# Nanobody mutations against a putative nucleotidyltransferase

The target is a putative nucleotidyltransferase from Pseudomonadota, possibly a single domain of the protein. The binder is a 123-residue nanobody.

Target sequence: MTFDITTYHFYQKLIQLPFVEKIILFGSRANGTFRPKSDIDIAIFCPSADTYQWNEVLNIIEDADTLLSIDCINLNDLPSNSSLKATIEANGIVIYEKIKS

Starting nanobody: QVQLQESGGGLVQAGGSLRLSCTTSGLTGILTQMSWFRQAPGEEREFVGAIKLDDGRTDYADSVKGRFTISRDNAKNTFYLQMNSLKTEDTAVYYCAAIILDIERGGPYRRYWGQGTQVTVSS

This is the structural model for those sequences.
Amino acid sequence: MTFDITTYHFYQKLIQLPFVEKIILFGSRANGTFRPKSDIDIAIFCPSADTYQWNEVLNIIEDADTLLSIDCINLNDLPSNSSLKATIEANGIVIYEKIKS
Amino acid sequence: QVQLQESGGGLVQAGGSLRLSCTTSGLTGILTQMSWFRQAPGEEREFVGAIKLDDGRTDYADSVKGRFTISRDNAKNTFYLQMNSLKTEDTAVYYCAAIILDIERGGPYRRYWGQGTQVTVSS
């Protein structure tokens, strides 16, 4: 059974947010070791987002069209020396990148 | 387990003031933001404002700017929403929400909600 995050309504809502610049899938669903009940792990690159805008992201995640847990990381809030940030940037799959105008 | 407890709601006349409190306990990670939301009957929950804990920056909804102020007790895990120049349209249940990051436990950001406190502004 294939996994395609782009078919979810929550994904479509996230990419419509003008301050979201990139979404990276990581964890078991990115490296192909996932099981049907595995979490969805995503990191969001949104360097200009303020507290209101980040809460908009969390509203979308909390109302998502899945029973799976969605682990959502604000990439900009991770410390520069974070091993998690390094792993996401090195091994994650970019599933959305905003087209610069 | 993370628990949030709001207090300070009540009945107040238009033009008046109230101060809401949000006390946190059982934190299992890094508290990154404390936010206030409100919900009037039949409406969706609305962002009121937030304080970012790493730098103290505050943001507010346009409808409350200049009237509401978020603050933190330096010695305690207590957050305040000072509401001045209250209007009848401010009538709602007010919720605090904590955004907690648990990098060490491999967790993402989790948003935790209080049970809410009723604010009623009479004309």

The target's site includes a helical face bearing Thr51, Tyr52, Trp54, Asn55, Leu58, Asn59 and Glu62, a strand from Asp71 to Asn74, and nearby Asp50, Asp77 and Leu78. Numbering is sequential along each chain, with no antibody scheme applied. All structures and binding effects here are model predictions, and experiments might show something different.

Each variant mutates the current lead, initially the starting nanobody, and is compared with it.

## 1. p.Arg110Tyr

Upon p.Arg110Tyr in CDR3, the complex is predicted to form less readily. Arg110 makes a salt bridge with target Asp71, which neutral tyrosine cannot reproduce. The variant has no reliable pose, so the lost charge pair is only a plausible cause. The lead is unchanged.

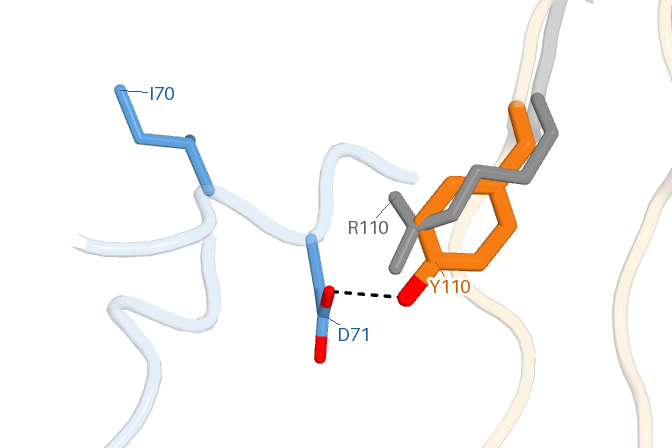
p.Arg110Tyr near target Ile70 and Asp71, with the old side chain gray, the new one orange and target residues blue. These views use one predicted model apiece and draw its polar contacts as dashes; only those that persist from model to model count as bonds in the text.

## 2. p.Asp59Ile

Checked in silico, p.Asp59Ile in CDR2 looks like a large downgrade. Asp59 rests against target Thr51 and hydrogen-bonds to its side chain and backbone, despite the nearby negative charge of target Asp50. Isoleucine removes that repulsion but has no polar group, and the model cannot place the variant confidently. The hydrogen bonds seem to outweigh the repulsion.

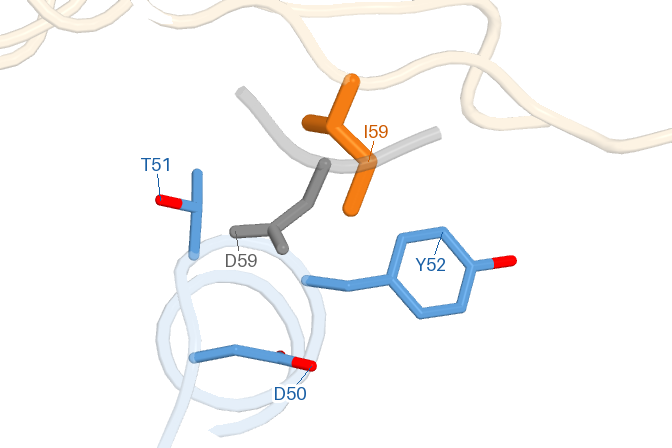
p.Asp59Ile with target Asp50, Thr51 and Tyr52.

## 3. p.Ile103Leu

From what the model says, p.Ile103Leu in CDR3 likely has no effect on binding. Ile103 only grazes target Leu78 and Pro79, and leucine makes no lasting contact. A conservative swap at the rim probably has little to gain or lose. The lead keeps isoleucine.

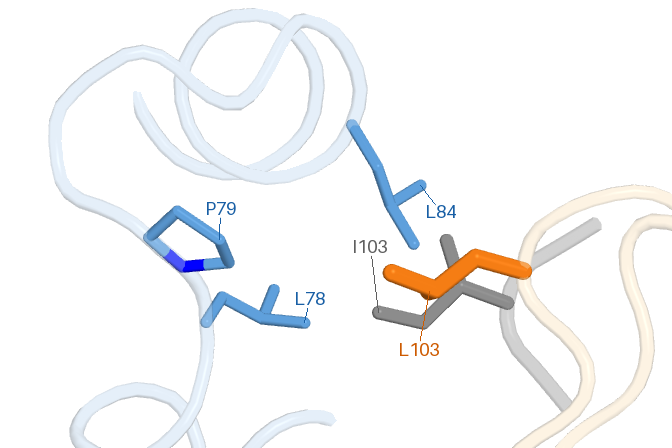
p.Ile103Leu with target Leu78, Pro79 and Leu84.

## 4. p.Tyr109Asn

The predicted effect of p.Tyr109Asn on affinity is strongly beneficial. In CDR3, Tyr109 lies against target Trp54, Asn74 and Asp77, hydrogen-bonds to Asp77, and pairs backbone to backbone with Cys72. Asparagine keeps the Trp54 contact and those bonds, and adds a hydrogen bond to the backbone of target Asn74. A short amide, able to both donate and accept, appears to suit this strand better than a bulky ring. This variant becomes the current lead.

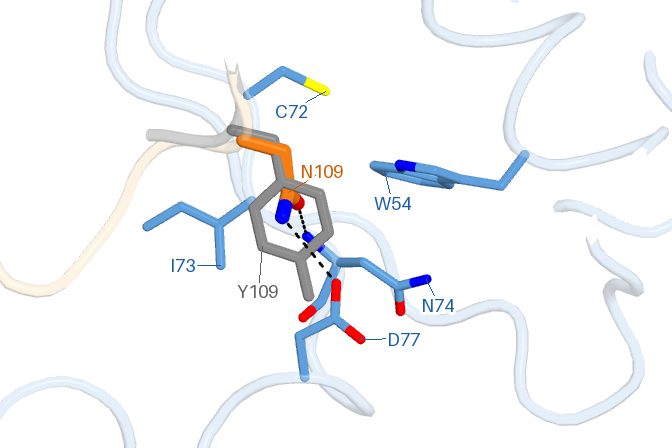
p.Tyr109Asn with target Trp54, Cys72, Ile73, Asn74 and Asp77.

## 5. p.Lys52Gln

With p.Lys52Gln in CDR2, the modelled complex forms less readily. Lys52 leans on target Thr51 and forms a salt bridge with Asp77, whereas glutamine only brushes them. Binder Ser35 also loses its hydrogen bond to target Asn55. Lysine's charge and reach both seem useful, and it stays.

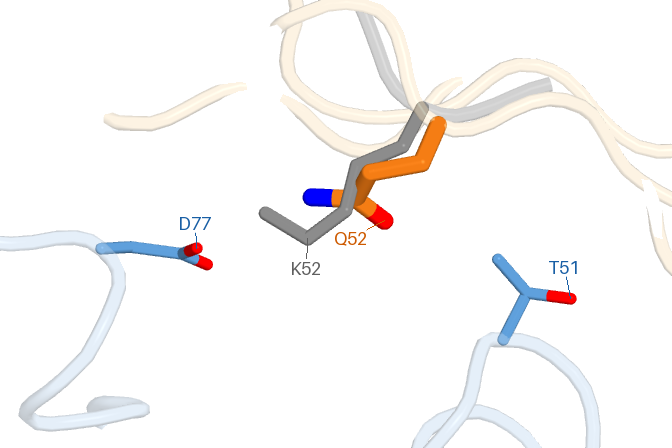
p.Lys52Gln with target Thr51 and Asp77.

## 6. p.Thr32Tyr

In silico, p.Thr32Tyr in CDR1 looks like a major step down. Thr32 scarcely reaches target Asp77, while tyrosine presses against it and forms a hydrogen bond. However, binder Asn109 loses its bond to the backbone of target Asn74. The ring may gain its contact by disturbing a more valuable one, so threonine remains.

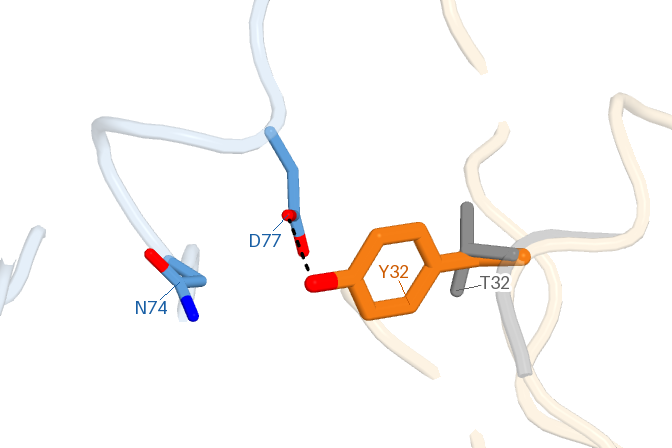
p.Thr32Tyr with target Asn74 and Asp77.

## 7. p.Arg111Leu

The model suggests that p.Arg111Leu in CDR3 greatly diminishes binding. Arg111 hydrogen-bonds to target Asn55 and Asn59, lies along Leu58, and forms a salt bridge with Glu62. Leucine could offer only the hydrophobic part of this, and no dependable pose emerges. Arginine is retained.

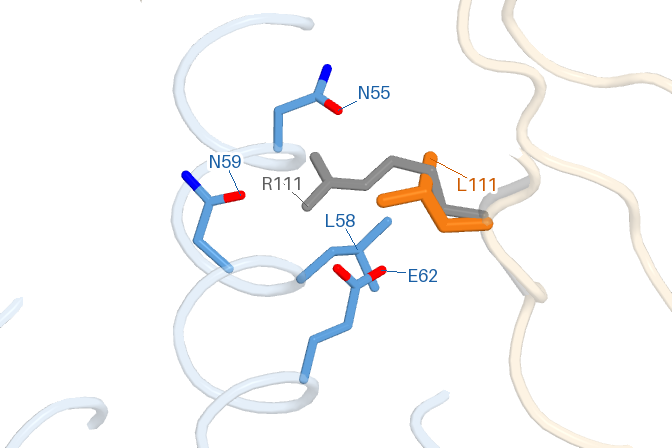
p.Arg111Leu laid onto the earlier design's pose, with target Asn55, Leu58, Asn59 and Glu62.

## 8. p.Asn109Trp

The expected effect of p.Asn109Trp on affinity is detrimental. Tryptophan spreads across target Ile73, Asn74, Asp77 and Leu78, but gives up asparagine's Trp54 contact and its hydrogen bonds to Cys72, Asn74 and Asp77. Broader packing apparently does not repay the lost polar fit, and the lead keeps Asn109.

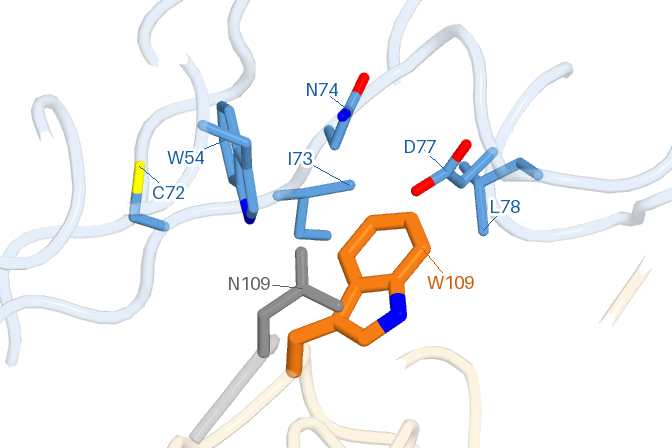
p.Asn109Trp with target Trp54, Cys72, Ile73, Asn74, Asp77 and Leu78.

## 9. p.Arg111Tyr

Upon p.Arg111Tyr, the complex is predicted to form far less readily. The variant's placement is uncertain. Tyrosine has a hydroxyl for hydrogen bonding, but it cannot pair charges with target Glu62, and its rigid ring is probably a poor substitute for arginine's flexible reach to Asn55 and Asn59. The lead stands.

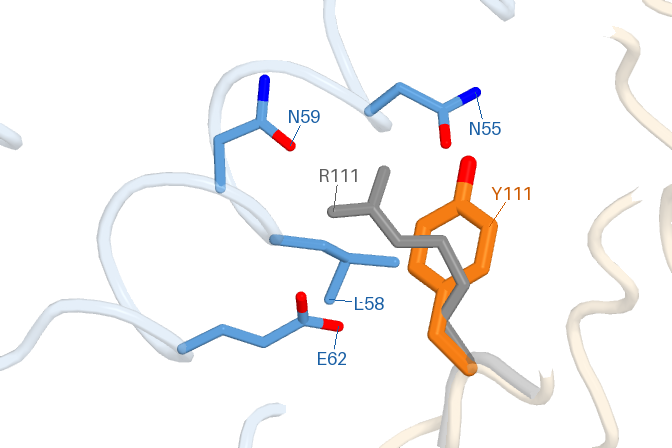
p.Arg111Tyr laid onto the earlier design's pose, with target Asn55, Leu58, Asn59 and Glu62.

## 10. p.Arg111Trp

Checked computationally, p.Arg111Trp looks like a severe downgrade. The model finds no convincing arrangement for it. An indole could in principle cover target Leu58, but it is neutral and has only one hydrogen-bond donor. Size alone does not seem to replace arginine here.

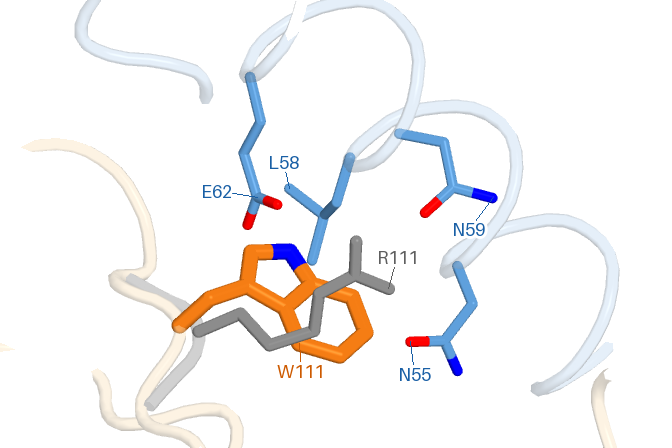
p.Arg111Trp laid onto the earlier design's pose, with target Asn55, Leu58, Asn59 and Glu62.

## 11. p.Ser35Arg

According to the model, p.Ser35Arg in CDR1 likely weakens binding sharply. Ser35 hydrogen-bonds to target Asn55, which binder Phe37 and Arg111 also contact. The variant yields no trustworthy pose. A long, charged side chain may not fit this crowded spot, and the mutation is dropped.

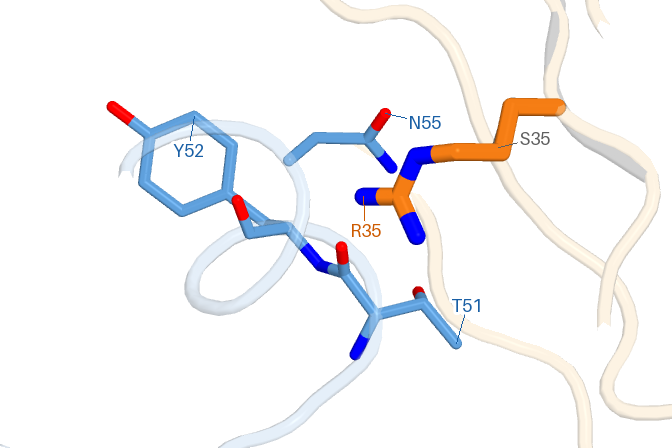
p.Ser35Arg laid onto the earlier design's pose, with target Thr51, Tyr52 and Asn55.

## 12. p.Asp59Pro

The computed effect of p.Asp59Pro on affinity is strongly detrimental. In the current lead, Asp59 touches target Asp50 and hydrogen-bonds to Thr51. Proline, like isoleucine, cannot make those side-chain bonds, and the pose is again unresolved. Its ring may also strain the binder's backbone. Aspartate stays.

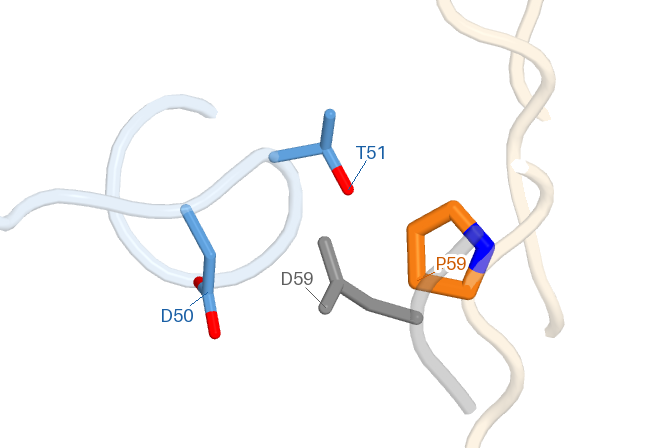
p.Asp59Pro with target Asp50 and Thr51.

## 13. p.Ser35Asn

With p.Ser35Asn, the complex is predicted to form more readily. Asparagine keeps serine's hydrogen bond to target Asn55, and nearby binder Gln33 gains one to the backbone of target Thr51. Being neutral and much shorter than arginine, it may fill the space without overcrowding it. This variant becomes the current lead.

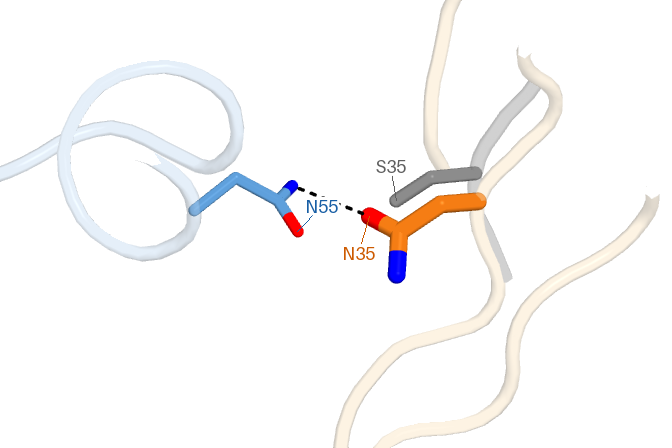
p.Ser35Asn with target Asn55.

## 14. p.Ala50Ser

Modelling p.Ala50Ser in CDR2 points to a downgrade. Ala50 sits against target Thr51, and serine trades that packing for a hydrogen bond to the same residue. Binder Asp59 already bonds to Thr51, so another polar partner may not repay the cost of shedding its water. Alanine is kept.

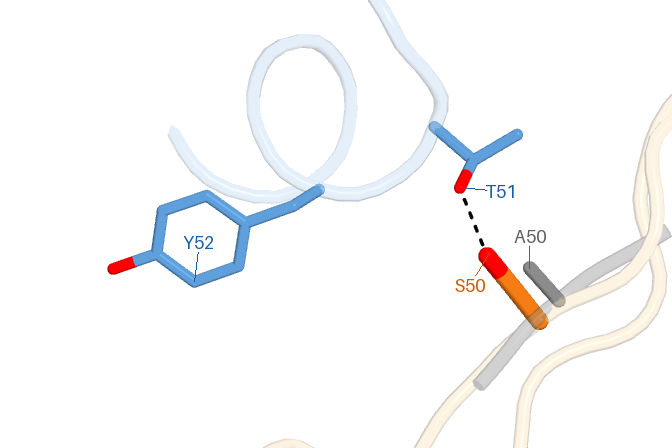
p.Ala50Ser with target Thr51 and Tyr52.

## 15. p.Asn109Leu

From what the model says, p.Asn109Leu likely diminishes binding a great deal. Leucine contacts target Trp54 and Asn74, but the hydrogen bonds to Cys72, Asn74 and Asp77 disappear. Binder Arg57 and Leu101 also lose contact with target Asp50 and Asp77, respectively. Leucine is close to asparagine in size, which suggests that the amide matters, not just compactness. The lead is unchanged.

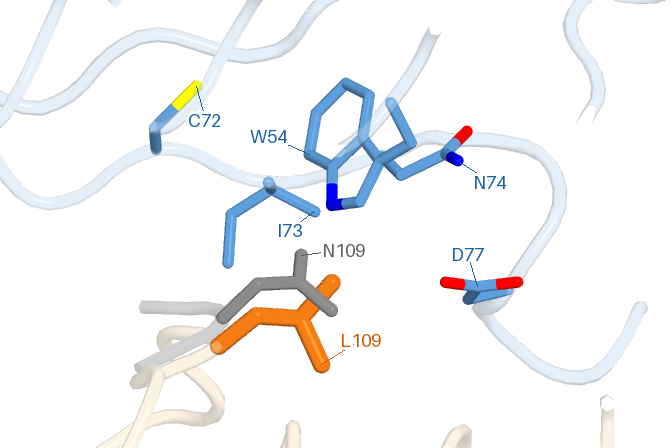
p.Asn109Leu with target Trp54, Cys72, Ile73, Asn74 and Asp77.

## 16. p.Arg111Glu

The expected effect of p.Arg111Glu on affinity is highly detrimental. Glutamate reverses the charge that pairs with target Glu62, and the variant cannot be positioned reliably. Repulsion may contribute, but the neutral replacements also fare very poorly, so losing arginine's own interactions is the likelier common cause. Arg111 stays.

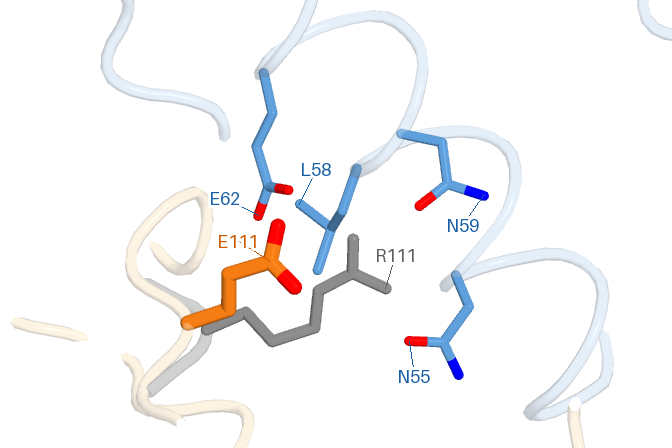
p.Arg111Glu laid onto the earlier design's pose, with target Asn55, Leu58, Asn59 and Glu62.

## 17. p.Pro108Gly

Upon p.Pro108Gly in CDR3, the modelled complex forms more readily. Pro108 rests on target Asp71, while glycine only skims Asp71, Cys72 and Ile73. Binder Arg57 and Leu101 also lose their packing against target Asp50 and Leu78, respectively. The contacts do not explain the gain, though a freer backbone might help neighboring Asn109 settle against the strand. This variant becomes the current lead.

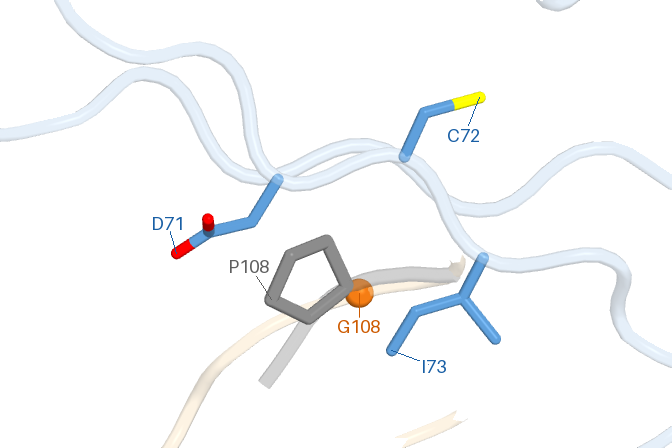
p.Pro108Gly with target Asp71, Cys72 and Ile73.

## The final design

The best design carries p.Ser35Asn, p.Pro108Gly and p.Tyr109Asn. It is predicted to bind far better than the starting nanobody, and its interface is modelled with confidence.

Final nanobody: QVQLQESGGGLVQAGGSLRLSCTTSGLTGILTQMNWFRQAPGEEREFVGAIKLDDGRTDYADSVKGRFTISRDNAKNTFYLQMNSLKTEDTAVYYCAAIILDIERGGGNRRYWGQGTQVTVSS

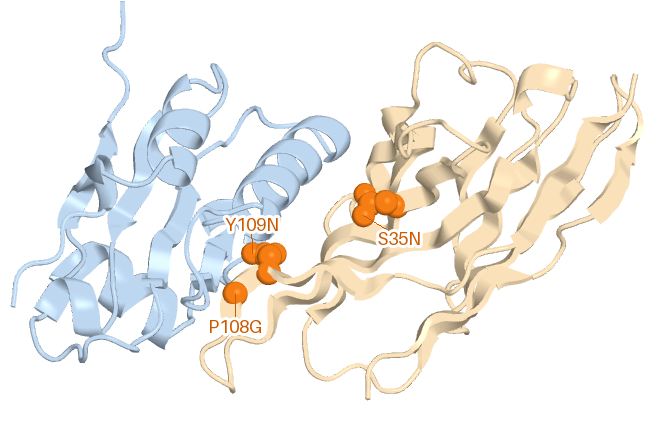
The whole final complex, with the target pale blue, the binder pale orange and side chains that differ from the start as orange spheres.

## What this target wants from a binder

The predictions favor a largely polar interface built around binder positions 111, 109 and 59. Position 111 calls for arginine, spanning target Asn55, Leu58, Asn59 and Glu62. Position 109 does best with asparagine, which touches target Trp54 and hydrogen-bonds to Asp77 and the backbone of Cys72 and Asn74. At position 59, aspartate's bonds to target Thr51 appear worth a nearby like charge.

In support, the model prefers asparagine at 35 facing target Asn55, lysine at 52 facing Asp77, alanine at 50 against Thr51, and glycine at 108. Arginine is preferred to tyrosine at 110, although its salt bridge is not among the final contacts. Binder Phe37, Phe47 and Ile99 pack against the target helix but are untested, and position 103 tolerates leucine.

The predictions argue against bulky side chains at 32 and 35, and against hydrophobic replacements at 59, 109 and 111. A new contact is no guarantee of better predicted binding, especially when it costs an existing hydrogen bond.